Q: The target is a Cro/Cl family transcriptional regulator from Turicimonas muris, possibly just one domain of it: MLLKEFASVSGKGFGMRLARALNVTPGIAYRWINGEKPTIQRCLQISMYTQNQVRCEEIRPDIDWNLISKYQKPDDSYLESKLCTPKNQI

The starting binder is a nanobody, numbered sequentially along its chain: EVQLVESGGGLVQPGGSLRLSCAASDYSFSKYVMGWYRQAPGKGREFVAAINGDDTTVYADSVKGRFTISRDNSKNTVYLQMNSLRAEDTAVYYCAAFDPEYPPKTYWGQGTQVTVSS

The predicted pose of the binder on its target:
């Protein structure tokens, strides 16, 4: 589901809730909803906030998420924090 | 806790129709965004359709005009009417429930197989 579509079904106040959850201004969250490209890290955070209802490839289809996933194992979960080290070490 | 039970999957010929149902066990059905997702073998999960408590609907472009999502709050049930089925619609279809205000958890059904084959 596109982020704009998810915002539509989530109803009024979604942009405010997203902004609070990600510790950004509501203006930044609104710009993302309307198609401004978030950073890779913000795409991951948005996707996690939506419980993967909005996938990273739906936010940034221009990024090869399969390549990123190959170097960023499922350790992006809370249980495995050691994979936050520089990519060239994995 | 929300339990979701899908039904209505099966084998159908191209151009055929199926109706999927998803019954929710939770008294708070009307607050959830209800949705259908599908996963074909060797592919990631794909969004199909969603409906909220105000009957706002969203469809993936691949299913617009062929699939219709609806809900019956009196039965705590969401439906997916699938018409003009194609081989590319073959997948396991999952029902999902999401609280748009407090999204710490999405609830998933077990999935129902839809196979479109000549």
């Amino acid at each position: 589901m596109l982020l704009k579509e998810f915002a539509s079904v989530s109803g009024k106040g979604f942009g405010m809730r997203l902004a609070r959850a990600l510790n950004v201004t509501p203006g930044i969250a609104y710009r993302w909803i309307n198609g401004e490209k978030p950073t890779i890290q913000r795409c991951l955070q948005i996707s996690m906030y939506t419980q993967n209802q909005v996938r990273c490839e739906e936010i940034r289809p221009d990024i090869d998420w399969n390549l990123i996933s190959k170097y960023q194992k499922p350790d992006d979960s809370y249980l495995e924090s050691k994979l936050c080290t520089p990519k060239n070490q994995i | 806790e929300v339990q979701l039970v899908e039904s209505g999957g099966g084998l159908v010929q191209p151009g055929g129709s199926l109706r999927l149902s998803c019954a929710a066990s939770d008294y708070s059905f009307s607050k959830y965004v209800m949705g259908w997702y599908r996963q074909a073998p060797g592919k990631g999960r794909e969004f199909v359709a969603a409906i909220n408590g105000d009957d706002t609907t969203v469809y993936a472009d691949s299913v617009k005009g062929r699939f219709t999502i609806s809900r019956d709050n009196s039965k705590n049930t969401v439906y997916l009417q699938m018409n003009s089925l194609r081989a590319e619609d073959t997948a396991v279809y999952y029902c999902a429930a999401f609280d748009p205000e407090y999204p710490p958890k999405t609830y998933w059904g077990q999935g129902t197989q839809v196979t479109v084959s000549s």

A: All structures and outcomes here come from computational prediction rather than measurement, so real binding may differ.

Q: In the first round, does V33E confer improved recognition of the target?

A: No, predicted recognition worsens sharply. The binder's V33, in CDR1, rests against the target's V9, and with glutamate there is no longer a reliable binding pose. Burying a charge against a hydrophobic side chain is probably too costly.

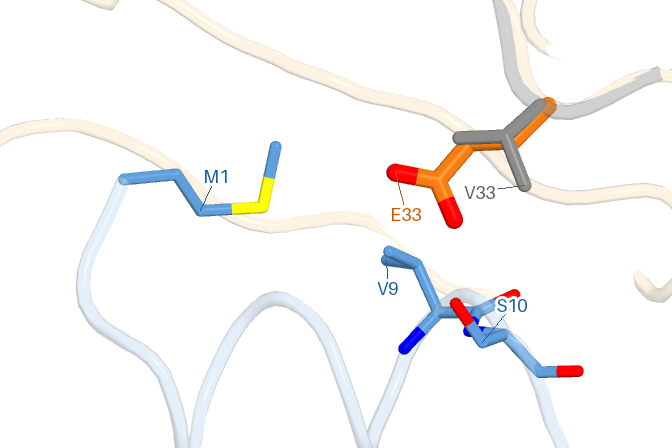
V33E is overlaid on the parent's pose near target M1, V9 and S10, with the old side chain gray, the new one orange and target residues blue. Dashes in these pictures mark polar contacts in a single prediction; the text follows the consensus of the predictions, so the two can differ.

Q: Is N52Q in the binder worth making?

A: Probably not; binding is predicted to fall steeply. This CDR2 asparagine lies against target V9 and hydrogen-bonds to its backbone. Glutamine leaves the complex without a dependable pose. It has the same amide but is one carbon longer, so it may overshoot that backbone.

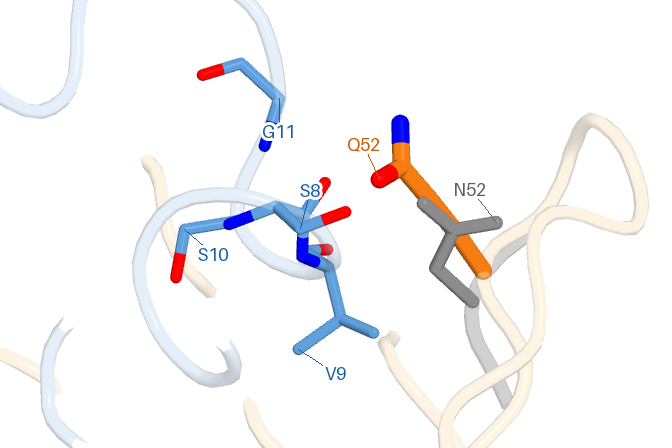
N52Q is shown with target S8, V9, S10 and G11.

Q: Does P103Y weaken the interaction between binder and target?

A: No, the modelled interaction is essentially unaffected. Proline and tyrosine at this CDR3 position both lean on target Y49, so either ring seems adequate. With nothing gained, the parent sequence keeps proline.

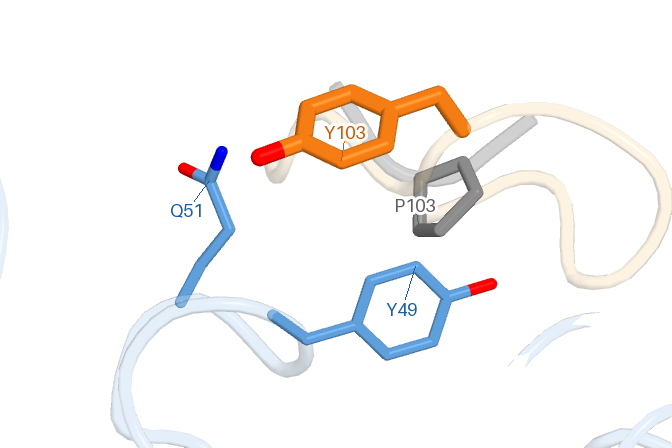
P103Y is shown with target Y49 and Q51.

Q: Will A50I let the binder engage the target more strongly?

A: No, much less strongly, by prediction. The binder's A50, in CDR2, only grazes target M1, and isoleucine gives no convincing pose. What looks like a gap to fill may be too tight for a branched side chain.

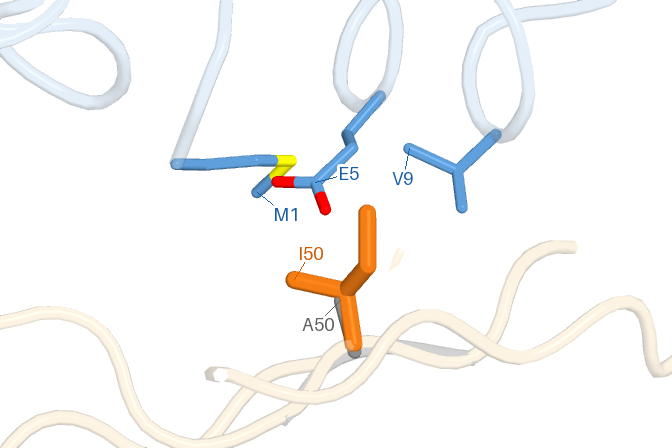
A50I is overlaid on the parent's pose near target M1, E5 and V9.

Q: Would P100E be a gain or a loss for binding?

A: A large predicted loss. The binder's P100, in CDR3, sits against target S10, and its backbone hydrogen-bonds to target R17. A glutamate near that arginine sounds attractive, yet no trustworthy pose emerges. Proline restricts the backbone and may be holding the loop in shape.

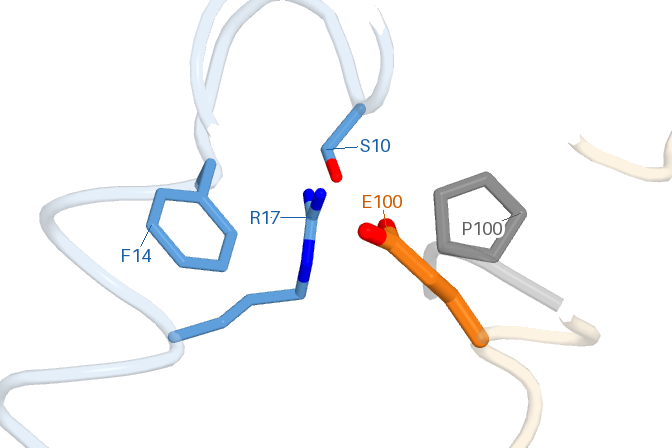
P100E is overlaid on the parent's pose near target S10, F14 and R17.

Q: Does Y102N improve recognition of the target?

A: Yes, predicted recognition improves, and this variant becomes the parent sequence. Neither residue at this CDR3 position touches the target consistently, so the effect appears indirect. The binder's neighboring E101 now lies against target R17. The binder's framework R45 loses a hydrogen bond to the backbone of target N52, but also escapes a close, like-charge approach to target R55. Either the new contact or the eased repulsion could help.

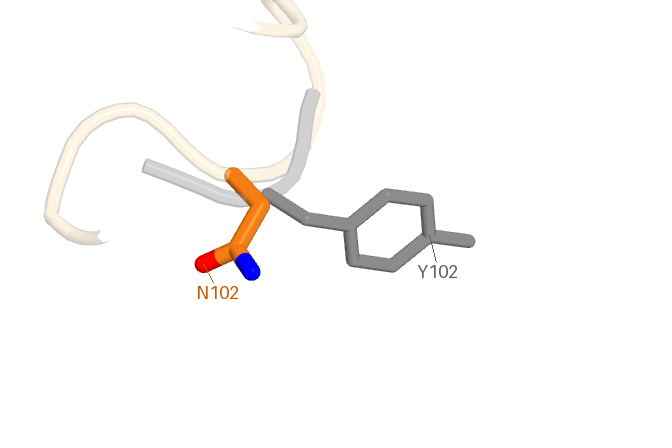
Y102N is shown, with no target residue close enough to draw.

Q: What about F98T/E101D, both in CDR3? Worth it?

A: Probably not; binding is expected to fall. The binder's F98 packs against target F6 and Q53, whereas threonine offers only a hydrogen bond to Q53. The shorter aspartate merely brushes target R17 and Y49. The binder's N102 picks up contacts with both, but its P103 loses target F6. Lost packing is a plausible cause, though this round cannot separate the two substitutions.

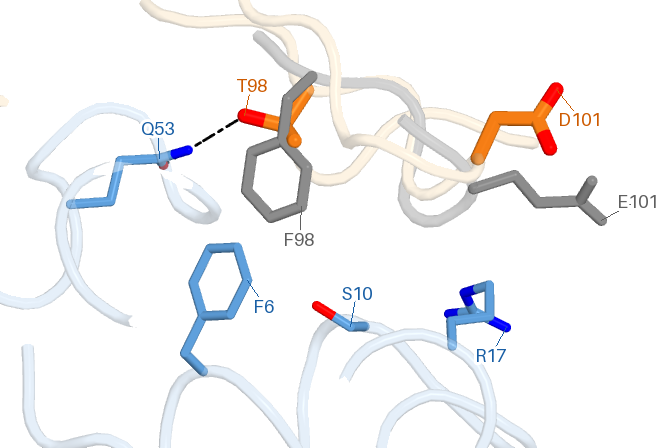
F98T/E101D is shown with target F6, S10, R17 and Q53.

Q: Does P100Y/E101D weaken the interaction?

A: Yes, it is predicted to weaken it greatly. The pair alters two adjacent binder residues that meet target R17, one through its backbone and the other through packing, and no reliable pose remains. Either substitution, or both, could be responsible.

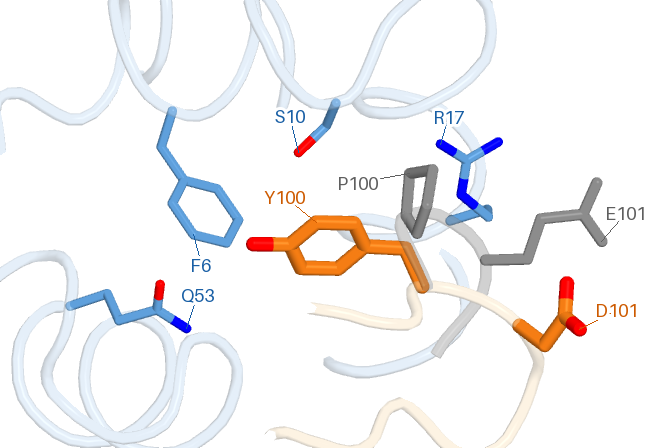
P100Y/E101D is overlaid on the parent's pose near target F6, S10, R17 and Q53.

Q: Will F98T alone let the binder engage more strongly?

A: No, less strongly in the prediction. Threonine again trades the aromatic ring's packing for a hydrogen bond to target Q53. Other binder residues lose packing too: Y37 on target Q53, P100 on S10 and E101 on R17. New hydrogen bonds from the binder's R45 and N102 do not compensate, which suggests that the phenylalanine helps seat its neighbors.

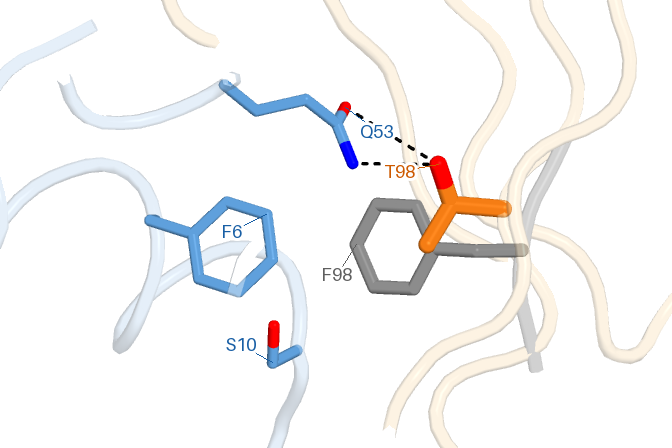
F98T is shown with target F6, S10 and Q53.

Q: Would E101L/T106S be a gain or a loss?

A: A predicted loss. Leucine still lies against target R17 but has no negative charge to complement it. Serine, further along CDR3, keeps threonine's contact with target Q51 but loses the hydrogen bond to Q53. Both changes remove a polar advantage, and their shares of the loss are unknown.

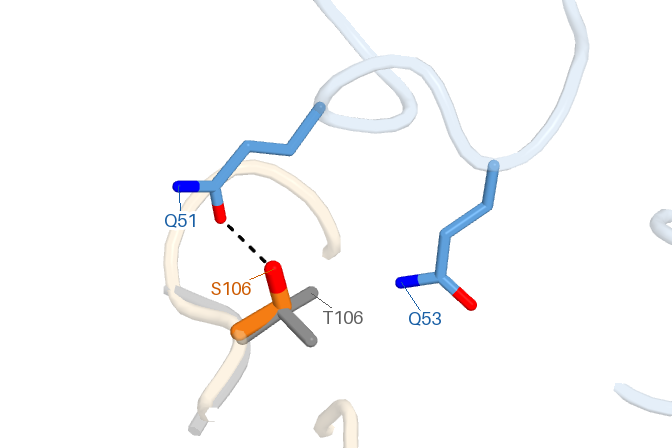
T106S is shown with target Q51 and Q53.

Q: Does F98I confer improved recognition?

A: No, predicted recognition worsens. Isoleucine is hydrophobic but hardly reaches target F6 and Q53. The binder's E101, P103 and T106 also lose packing, although its N102 gains contacts with target R17 and Y49. The position seems to need the reach and flat face of a ring as well as hydrophobicity.

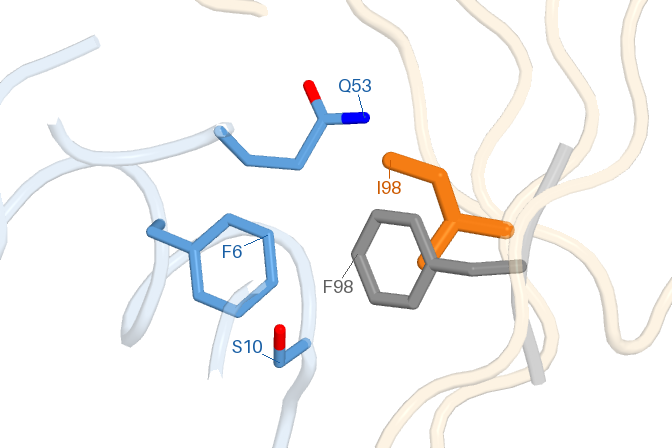
F98I is shown with target F6, S10 and Q53.

Q: Is P100Y by itself worth making?

A: Probably not; a steep fall in binding is predicted. Proline's contacts with target S10 and R17 give way to an uncertain pose, so the earlier pair did not need E101D to produce its large loss. Tyrosine may fit poorly here, besides giving up proline's rigidity.

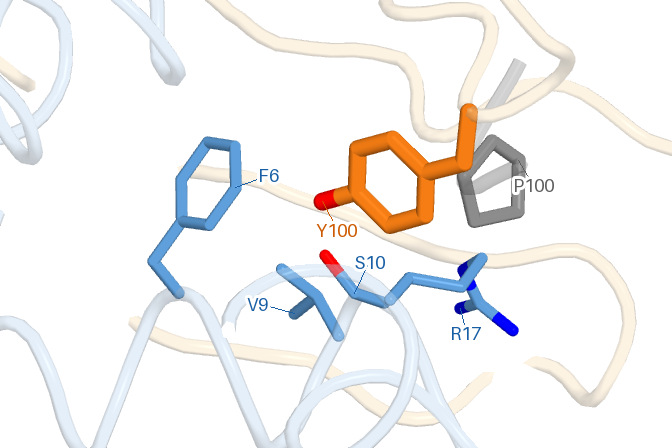
P100Y is overlaid on the parent's pose near target F6, V9, S10 and R17.

Q: Does P103A weaken the interaction?

A: Yes, the modelled interaction weakens. In the current parent sequence, P103 nestles against target F6 and Y49, while alanine makes no lasting contact. The binder's E101 and T106 also lose their packing on target R17 and Q51. Since tyrosine was tolerated earlier, the likely need is enough bulk to reach this aromatic surface.

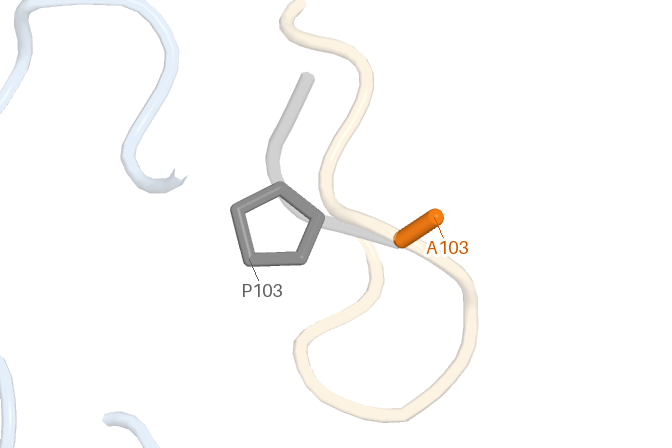
P103A is shown with the parent binder overlaid on the new pose and no target residue close enough to draw.

Q: Will P100R let the binder engage more strongly?

A: No, it is expected to engage less strongly, though the drop is smaller than with glutamate or tyrosine. Arginine preserves both the packing on target S10 and the backbone hydrogen bond to R17, so the contacts do not explain the loss. All three replacements are consistent with proline's ring shaping the loop.

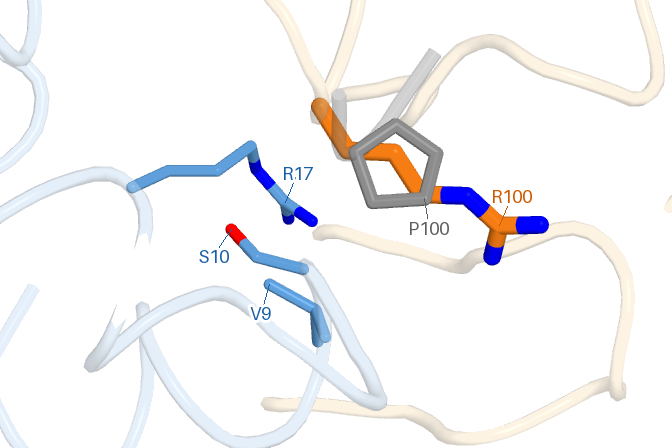
P100R is shown with target V9, S10 and R17.

Q: Would F98D be a gain or a loss?

A: A large loss is predicted. The binder's packing against target F6 and Q53 goes, and no credible pose takes its place. Like threonine and isoleucine, aspartate lacks the ring. It also puts a charge beside a hydrophobic target residue, which may explain why it fares worse than they do.

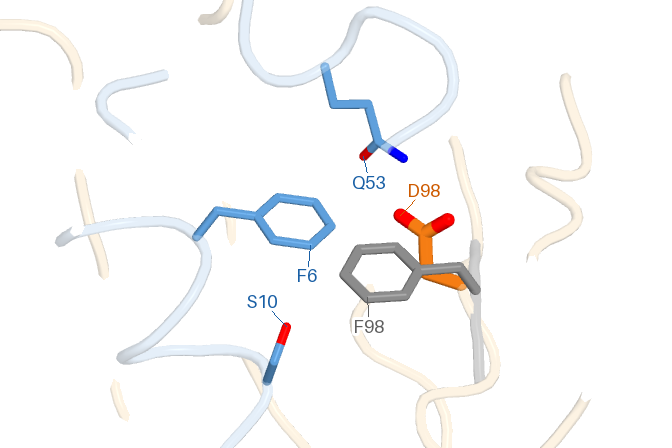
F98D is overlaid on the parent's pose near target F6, S10 and Q53.

Q: Does D55G/K105L improve recognition?

A: Yes, predicted recognition improves, and both substitutions join the parent sequence. The binder's position 55, in CDR2, has no stable target contact before or after. In CDR3, leucine just skims target Q51, where lysine made no consistent contact. So little changes at the interface that the gain remains unexplained, and neither substitution can be credited alone.

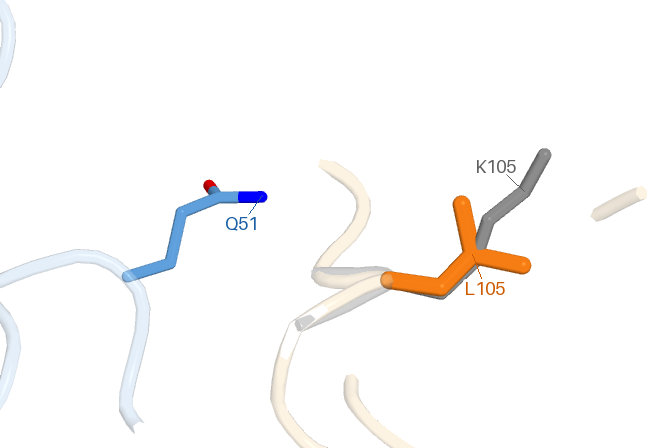
K105L is shown with target Q51.

Q: And P104W in the binder? Worth it?

A: Probably, yes. A gain in binding is predicted, and the substitution is kept. This CDR3 proline already packs against target Y49 and hydrogen-bonds through its backbone to Q51. Tryptophan keeps both contacts and adds a backbone-to-backbone hydrogen bond with Y49. Unlike proline, it has a backbone NH to donate, and its broad ring may also suit the tyrosine.

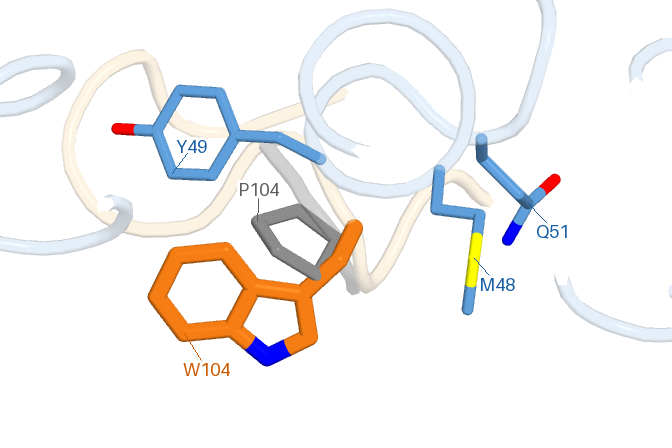
P104W is shown with target M48, Y49 and Q51.

Q: Which design is best overall?

A: The one carrying D55G/Y102N/P104W/K105L, which has a confidently modelled interface and is predicted to be far better than the start: EVQLVESGGGLVQPGGSLRLSCAASDYSFSKYVMGWYRQAPGKGREFVAAINGDGTTVYADSVKGRFTISRDNSKNTVYLQMNSLRAEDTAVYYCAAFDPENPWLTYWGQGTQVTVSS

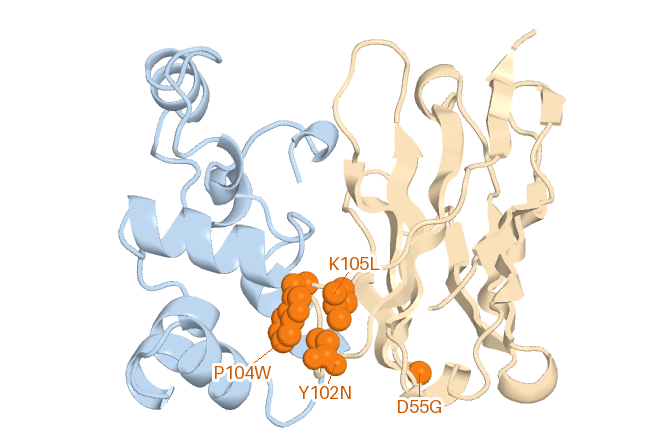
The whole final complex is shown with the target pale blue, the binder pale orange and side chains that differ from the start as orange spheres.

Q: What does this target want from a binder?

A: Around the target's N-terminal helix, the predictions favor a close fit. The binder's small, hydrophobic V33 and short amide N52 meet target V9, while its F47 and V58 cover target M1 and E5. A charge at binder position 33, a longer amide at 52 and a branched side chain at 50 are all disfavored.

In CDR3, they favor an aromatic F98 against target F6 and Q53, proline at 100 against S10, and a ring at 103 against Y49. Tryptophan at 104 adds a backbone bond to that tyrosine. The binder's E101 forms a salt bridge with target R17 in the final model, and its T106 hydrogen-bonds to Q51 and Q53, though neither position is varied alone. Framework residues contribute hydrogen bonds too: Y37 to target Q53, W108 to Q51 and R45, through its backbone, to R55.

The predictions argue against shrinking the binder's F98 or P103, or replacing P100, even when a new hydrogen bond or a complementary charge is on offer. They favor exploring loop positions with little direct contact, such as 102, and trying a residue with a backbone NH where a proline faces the target's backbone, as at 104.